Fitting an antibody to a charged site on an ArsR-type domain

How does an antibody grip a surface where acids, bases and hydrophobic side chains sit side by side? Charged groups need partners to offset the water they lose, while leucines and the carbon stems of long charged residues suit nonpolar neighbours. This site on an HTH arsR-type domain-containing protein from the Patescibacteria group poses both problems.

Target sequence: MTKIKTSKQLERHFKGVANHRRIEILFLIQKLDGITLDEIAERIRCNIKTTSEHARRLTQAGLVNKRYQGREVAHSLSPYGKKFFSFIRTFSHS

Starting antibody Fv: VH: EVKLLESGPGLVAPSESLSITCTISGFSVSKNDFSWIRQPPGKGLEWLGVIDYDGDTNFNSLFKSRLSITRDNSKSQVFLEMDSLQTDDTAMYYCAKDLKRMGFIYWGQGTSVTVSS VL: EIVMTQSPKFMSTSIGDRVNITCKATQNVNDVLTWYQQKPGQSPQALIFLADMRDTGVPARFTGSGSGTDFTLTINNVKSEDLADYFCLQDLQKPFTFGSGTKLEIK

Predicted starting complex, target first:
């Protein structure tokens, strides 16, 4: 049985992605599961500190999971992140 | 600011060897892969090979027997060596940061190499 | 080796037109396809990576589409500054291979 989220719980997901850089990062992670923070920073041409903050906000919003692989951090979409990506993708085809 | 700059001999005689240095600034080279690409005059791009962050190399089979790619992280440099040059090796030679499955980014301006008697 | 076949090789178009450039791979390359623009006398510059993601600073009139083996670069509302050669690249599988290129001229 799927639990129904409240409007406040949904707000958390939407606020976490309400930034064009974080939307780009979601698309990158979906296309390249396991992408590292350095790789994200290079591709979106942002400094590592700013990129780290974007990734942290996506994690706090429940959309991105982090996995530690030695000294590097791999990023993947959470189950909600995958659903949210599919939702956003629907709008990008307008 | 990220910058890649190729430095090569310009003119090489047939059957001689080519050595090009790519000097990198604006980021740490130790975690990064670099590819070499060339472009004959008026023609398309040819991938020559890549050197990974840990020093492992892969070469295009068309050039494999003639190529060597090395790196010196302490100098922020990547090196291309090619043996037994012929006139059809005349091209613009580029180094670029290899973003593994995301293409090549931060291309150098290229260095022109002419193979002529 | 994955061969990348580009079409057309040459195209002459007018300002304001819509242009489609195709790239076909002999094997599945997933979404791992980058489009480059090379203006006369310059190094290649990335336009689109991972088939459909615009690089930073690339105008919205450039769009990428496709997946697997068939890819398209679309240039809407062509401008005079779009005079260039266009190349696709697959870098999923070594050796990395470029398309043969498309020369775009503006009438």
């Amino acid at each position: 049985m799927t639990k129904i989220k409240t409007s406040k719980q949904l707000e958390r997901h939407f606020k976490g992605v309400a930034n064009h850089r974080r939307i780009e990062i979601l698309f990158l992670i979906q296309k390249l599961d396991g992408i590292t923070l350095d790789e994200i920073a290079e591709r979106i041409r942002c400094n590592i500190k700013t990129t780290s903050e974007h990734a942290r906000r996506l994690t706090q919003a429940g959309l991105v999971n982090k996995r530690y692989q030695g000294r590097e951090v791999a990023h993947s979409l959470s189950p909600y992140g995958k659903k949210f990506f599919s939702f956003i993708r629907t709008f990008s085809h307008s | 600011e990220v910058k890649l700059l190729e430095s090569g001999p310009g003119l090489v005689a047939p059957s001689e060897s080519l050595s090009i240095t790519c000097t990198i600034s604006g980021f740490s080279v130790s975690k990064n892969d670099f590819s070499w690409i060339r472009q004959p005059p008026g023609k398309g791009l040819e991938w020559l090979g890549v050197i990974d962050y840990d020093g492992d190399t892969n070469f295009n089979s068309l050039f494999k027997s003639r190529l060597s790619i090395t790196r010196d992280n302490s100098k922020s440099q990547v090196f291309l060596e090619m043996d037994s040059l012929q006139t059809d090796d005349t091209a613009m030679y580029y180094c670029a940061k290899d973003l593994k499955r995301m293409g090549f980014i931060y291309w150098g301006q290229g260095t022109s190499v002419t193979v002529s008697s | 080796e994955i061969v990348m076949t580009q079409s057309p090789k040459f195209m002459s178009t007018s300002i304001g037109d819509r242009v489609n450039i195709t790239c076909k791979a002999t094997q599945n390359v997933n979404d791992v396809l980058t489009w480059y623009q090379q203006k006369p006398g310059q190094s290649p510059q990335a336009l689109i990576f991972l088939a459909d993601m615009r690089d930073t600073g690339v105008p919205a009139r450039f769009t990428g589409s496709g997946s697997g083996t068939d890819f398209t670069l679309t240039i809407n509302n062509v401008k005079s500054e779009d005079l260039a050669d266009y190349f696709c690249l697959q870098d999923l599988q070594k050796p990395f291979t470029f398309g043969s290129g498309t020369k775009l001229e503006i009438k």

H: and L: mark the antibody's heavy and light chains, each numbered sequentially, and unprefixed residues belong to the target. All structures and outcomes here are computed, and none has been tested experimentally.

At the start, the heavy CDR3 loop lies across L32, I35, E42, R43 and R45, while the light chain covers F27 and L28 and brings acids to K31 and R45. Each candidate is made from, and compared with, the best so far, called the working design.

May I ask whether L:K94L is bad news for binding? No, it is predicted to be neither good nor bad. Neither lysine nor leucine makes steady target contact from this light CDR3 position, and the working design stays unchanged.

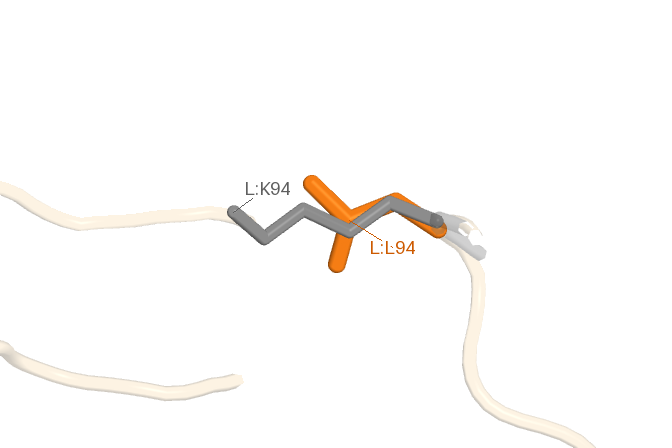
L:K94L, with no target residue near enough to draw; close-ups show old side chains in gray, new ones in orange and target residues in blue. The close-ups each come from a single predicted structure, whose polar contacts are dashed; the text counts only contacts that most of the models share.

Excuse the basic question, but what does H:Y106T do to affinity? It leaves predicted affinity about the same. The CDR3 tyrosine only grazes E42 and R45, so threonine's lack of contact seems to cost little. Tyrosine stays.

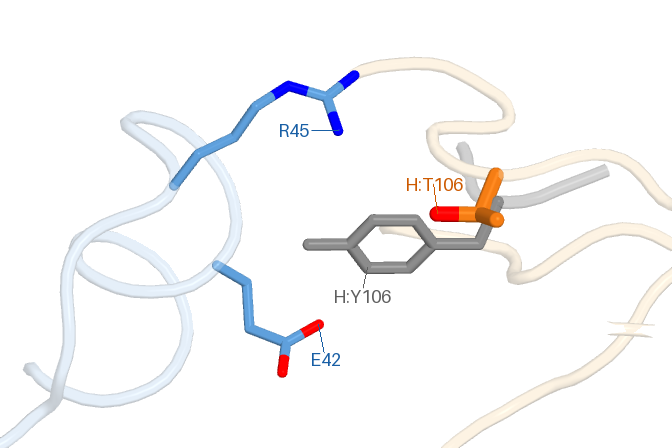
H:Y106T beside E42 and R45.

In short, what is the expected effect of H:D56K+H:R101K? It is expected to enhance binding. H:K101 rests against L32 as the arginine did, position H:56 in CDR2 makes no steady contact either way, and H:I105 newly meets E42. That contact may help, but neither substitution can be credited alone. Both enter the working design.

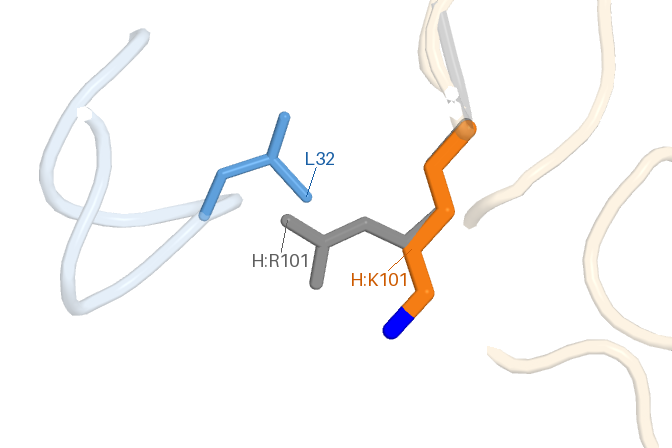
H:R101K beside L32.

Does H:L99A+L:F49L tend to improve or spoil binding? It spoils predicted binding badly. In CDR3, H:L99 lies against E42 and R43, whereas alanine just brushes E42. The framework leucine at L:49 still meets R43, and L:R54 gains a backbone hydrogen bond to it, but the L:D55 salt bridge to R43 and the H:I105 contact with E42 disappear. Two smaller side chains probably leave this patch underfilled, and the pair is dropped.

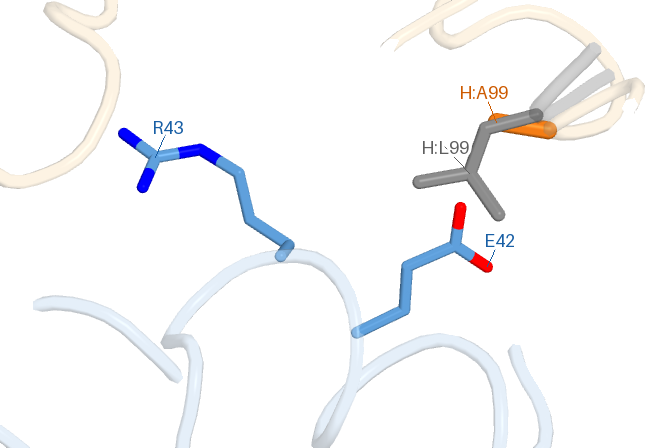
H:L99A beside E42 and R43.

Is H:K97G+L:F49L bad news for binding? Yes, very bad news in the prediction, and the antibody can no longer be placed reliably. Glycine cannot supply the salt bridge that H:K97 makes from CDR3 to E42, and leucine removes the aromatic ring beside R43. Either loss could matter, and neither substitution is kept.

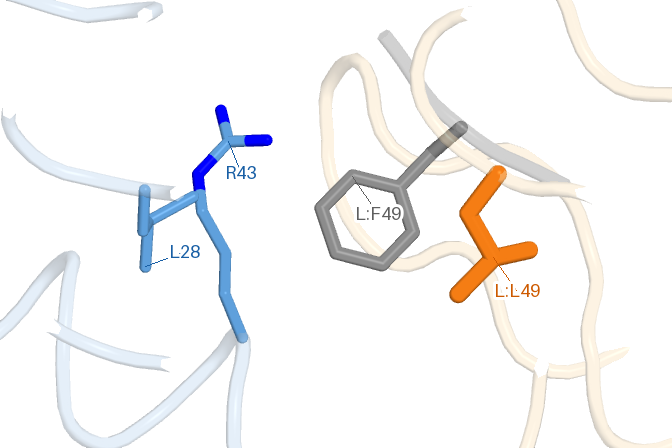
L:F49L beside L28 and R43.

What does H:D98L do to affinity? It raises predicted affinity and joins the working design. Neither residue at this CDR3 position steadily touches the target, but H:Y106 now settles against E42. The benefit is presumably indirect, perhaps through a change in loop shape or the removal of negative charge near an acidic patch.

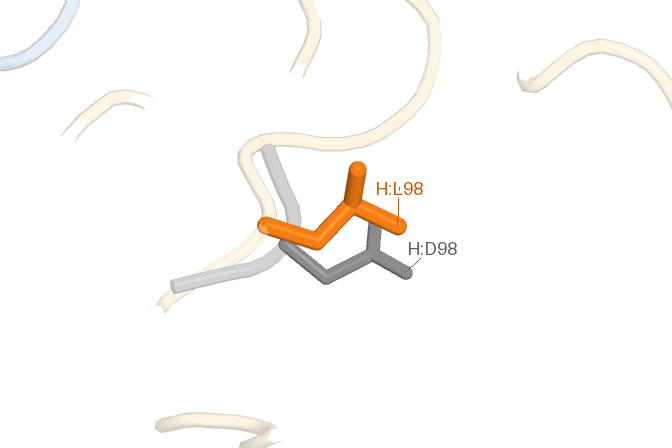
H:D98L, with no target residue near enough to draw.

Briefly, what should we expect from H:N32S+H:K101R? Essentially no effect on binding is expected. Position H:32 in CDR1 has no steady contact before or after, and the restored arginine leans on L32 as lysine does. Either long carbon stem seems adequate there. The working design stands.

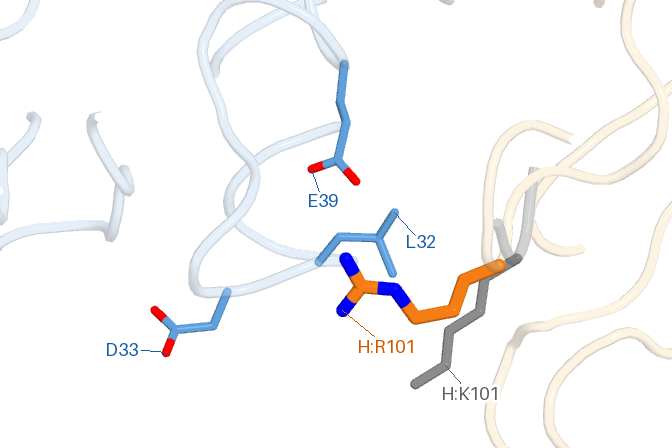
H:K101R beside L32, D33 and E39.

Could you tell me whether L:Q93K improves or spoils binding? It seems to do neither in the model. Glutamine and lysine both lack steady target contact from this part of light CDR3, so the added charge has no evident partner. It is not carried forward.

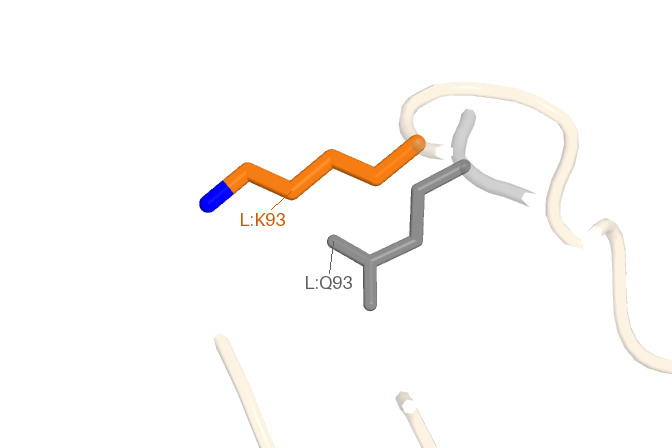
L:Q93K, with no target residue near enough to draw.

Would H:L99W+L:F49Y be bad news? Yes, predicted binding is far worse. H:L99 by now touches E39, E42 and R43, while tryptophan keeps only E42, adding a hydrogen bond to it. Tyrosine still meets R43, but H:M102 loses its I35 contact and its backbone hydrogen bond to R43, and H:I105 leaves E42. The extra bulk may dislodge the loop, and the pair is set aside.

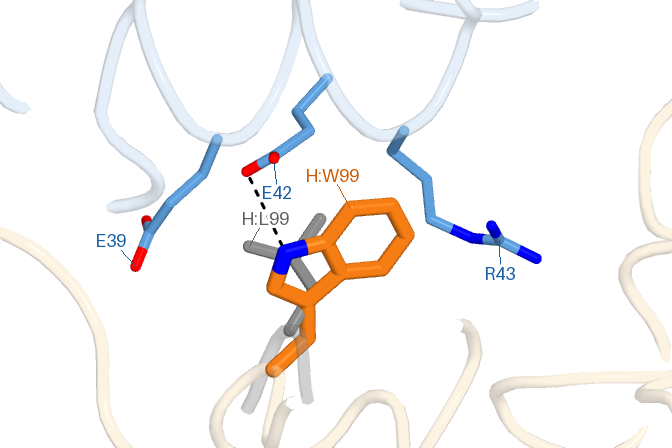
H:L99W beside E39, E42 and R43.

What happens to affinity with H:L99R alone? Predicted affinity falls sharply. Arginine reaches E39 and forms a salt bridge with E42, but gives up leucine's contact with R43. H:Y106 also leaves E42, and L:T56 loses its hydrogen bond to the I44 backbone. A charge pair apparently cannot replace a close nonpolar fit here, so leucine stays.

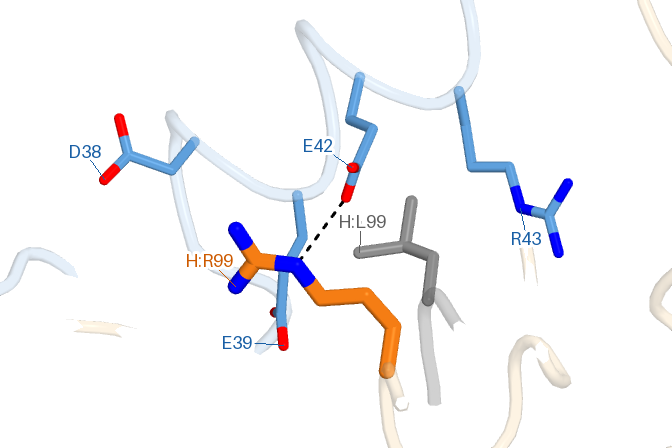
H:L99R beside D38, E39, E42 and R43.

What is the expected effect of H:L99P+L:D55Y? It is expected to diminish binding greatly, and no dependable complex emerges. Proline removes leucine's reach and constrains the backbone, while tyrosine removes the light CDR2 charge that pairs with R43 and R45. Either could explain the result, and both are discarded.

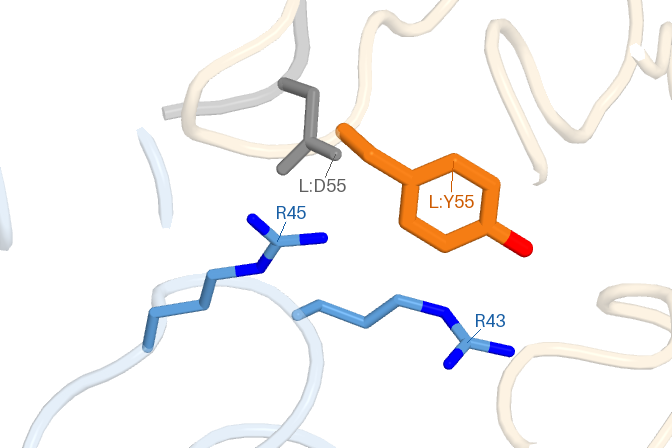
L:D55Y beside R43 and R45.

Does H:L99F+L:D55N tend to help or harm binding? It harms predicted binding severely, again leaving the antibody's placement uncertain. Asparagine is about the size of aspartate but cannot form salt bridges with R43 and R45, and phenylalanine puts a rigid ring where leucine meets E39, E42 and R43. Their effects cannot be separated, and the working design stands.

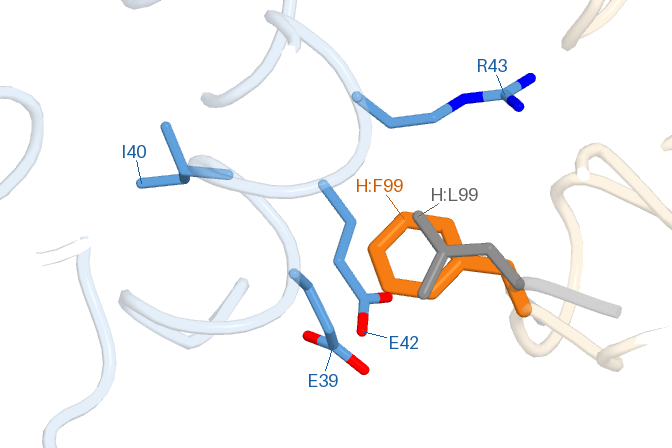
H:L99F beside E39, I40, E42 and R43.

May I ask whether H:K97R+L:D31E is bad news? No, the prediction is good news. Arginine keeps the salt bridge to E42, though not lysine's additional snug contact, and glutamate in light CDR1 keeps the one to K31. Longer side chains may pair more comfortably, but the contacts show no clear reason for the gain or which substitution supplies it. Both are carried forward.

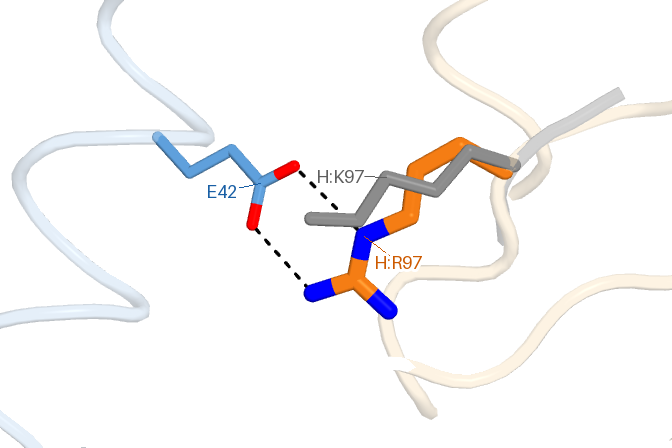
H:K97R beside E42.

What does H:Y106V do to affinity? It reduces predicted affinity. Tyrosine lightly touches E42 and R45, valine only R45. H:S30 gains contact with D38 and a hydrogen bond to E42, while H:L99 loses E39, suggesting a shifted fit. Since similarly sized threonine was tolerated in an earlier design, ring loss alone is an incomplete explanation. Tyrosine is retained.

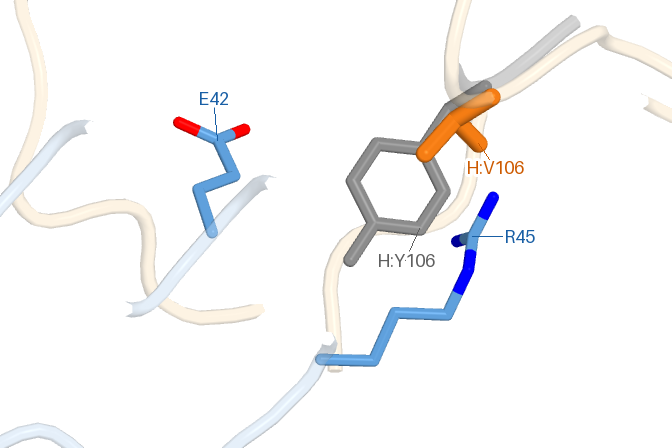
H:Y106V beside E42 and R45.

What is expected of H:L99S? It is expected to weaken binding greatly. Serine hydrogen-bonds to E42 but gives up leucine's close fit against E39, E42 and R43. Backbone hydrogen bonds from H:I105 to R45 and from L:T56 to I44 also vanish. As with arginine, a polar bond seems poor compensation for that fit, and leucine remains.

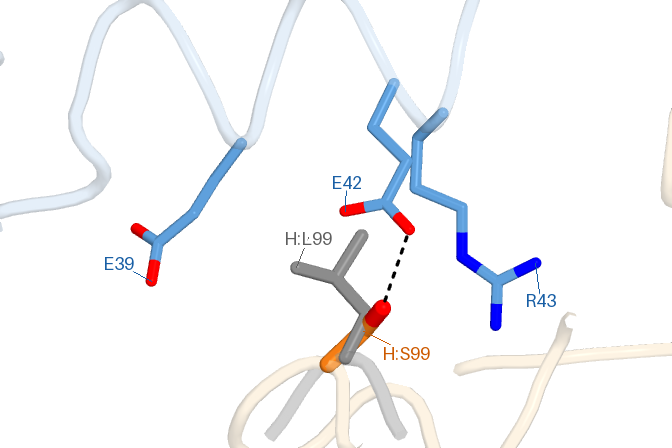
H:L99S beside E39, E42 and R43.

Could you say whether H:Y106D+L:D55E improves or spoils binding? It tends to spoil predicted binding. Aspartate turns a glancing contact into a salt bridge with R45, and glutamate still pairs with R43 and R45. However, H:R97 now sits near the like-charged R45, H:I105 slips off E42 and R43, and L:T56 loses its bond to I44. These costs plausibly outweigh the new bridge, and the pair is dropped.

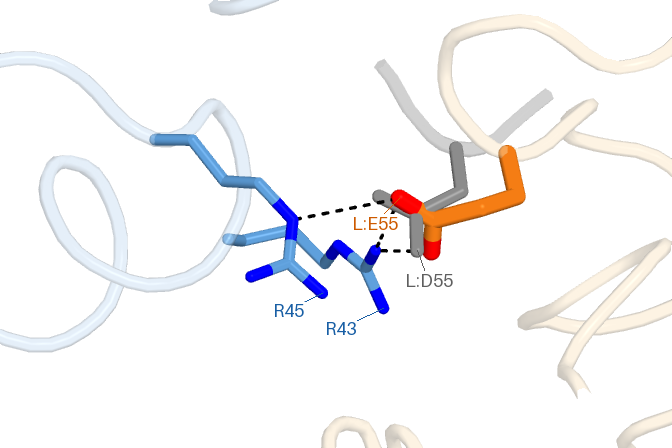
L:D55E beside R43 and R45.

Is H:M102Q+L:L50W bad news for binding? Yes, predicted binding is far worse, with no trustworthy arrangement of the complex. H:M102 in CDR3 rests against L32, I35 and R43, and L:L50 in CDR2 against K31 and L32, each also making a backbone hydrogen bond. Glutamine's polarity may suit this hydrophobic patch poorly, or tryptophan may crowd it. Neither is adopted.

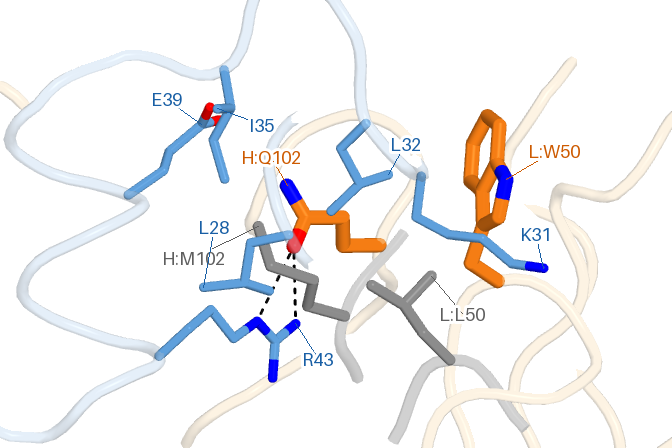
H:M102Q+L:L50W beside L28, K31, L32, I35, E39 and R43.

The best design overall carries H:D56K+H:K97R+H:D98L+H:R101K+L:D31E. It is predicted to bind far better than the start, with a confidently modelled interface.

Final sequence: VH: EVKLLESGPGLVAPSESLSITCTISGFSVSKNDFSWIRQPPGKGLEWLGVIDYDGKTNFNSLFKSRLSITRDNSKSQVFLEMDSLQTDDTAMYYCARLLKKMGFIYWGQGTSVTVSS VL: EIVMTQSPKFMSTSIGDRVNITCKATQNVNEVLTWYQQKPGQSPQALIFLADMRDTGVPARFTGSGSGTDFTLTINNVKSEDLADYFCLQDLQKPFTFGSGTKLEIK

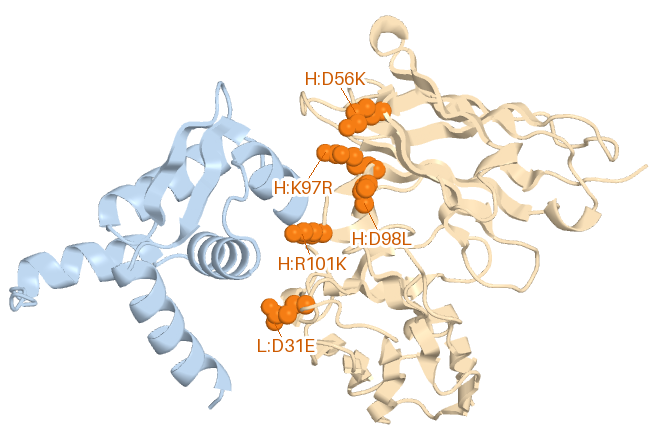
The final complex, with the target pale blue, the antibody pale orange and side chains that differ from the start as orange spheres.

So what does this target want? Most clearly, the predictions favor leucine at H:99, a medium-sized nonpolar side chain fitted against E39, E42 and R43. They also favor keeping H:M102 and L:L50 around L32, L:F49 and H:I105 against R43, and L:M53 over F27 and L28, though none of these was changed alone.

Around that core, the favored design matches charges: H:R97 with E42, L:E31 and L:D52 with K31, and L:D55 with R43 and R45. L:T56 adds a hydrogen bond to the I44 backbone. Just outside the contacts, leucine is preferred to aspartate at H:98, while the light CDR3 substitutions make little difference.

The predictions argue against trading the fit at H:99 for a salt bridge or hydrogen bond, and against valine at H:106. On the weaker evidence of paired substitutions, they also discourage alanine, proline or aromatic rings at H:99, removing the charge at H:97 or L:55, and adding polarity or bulk around L32.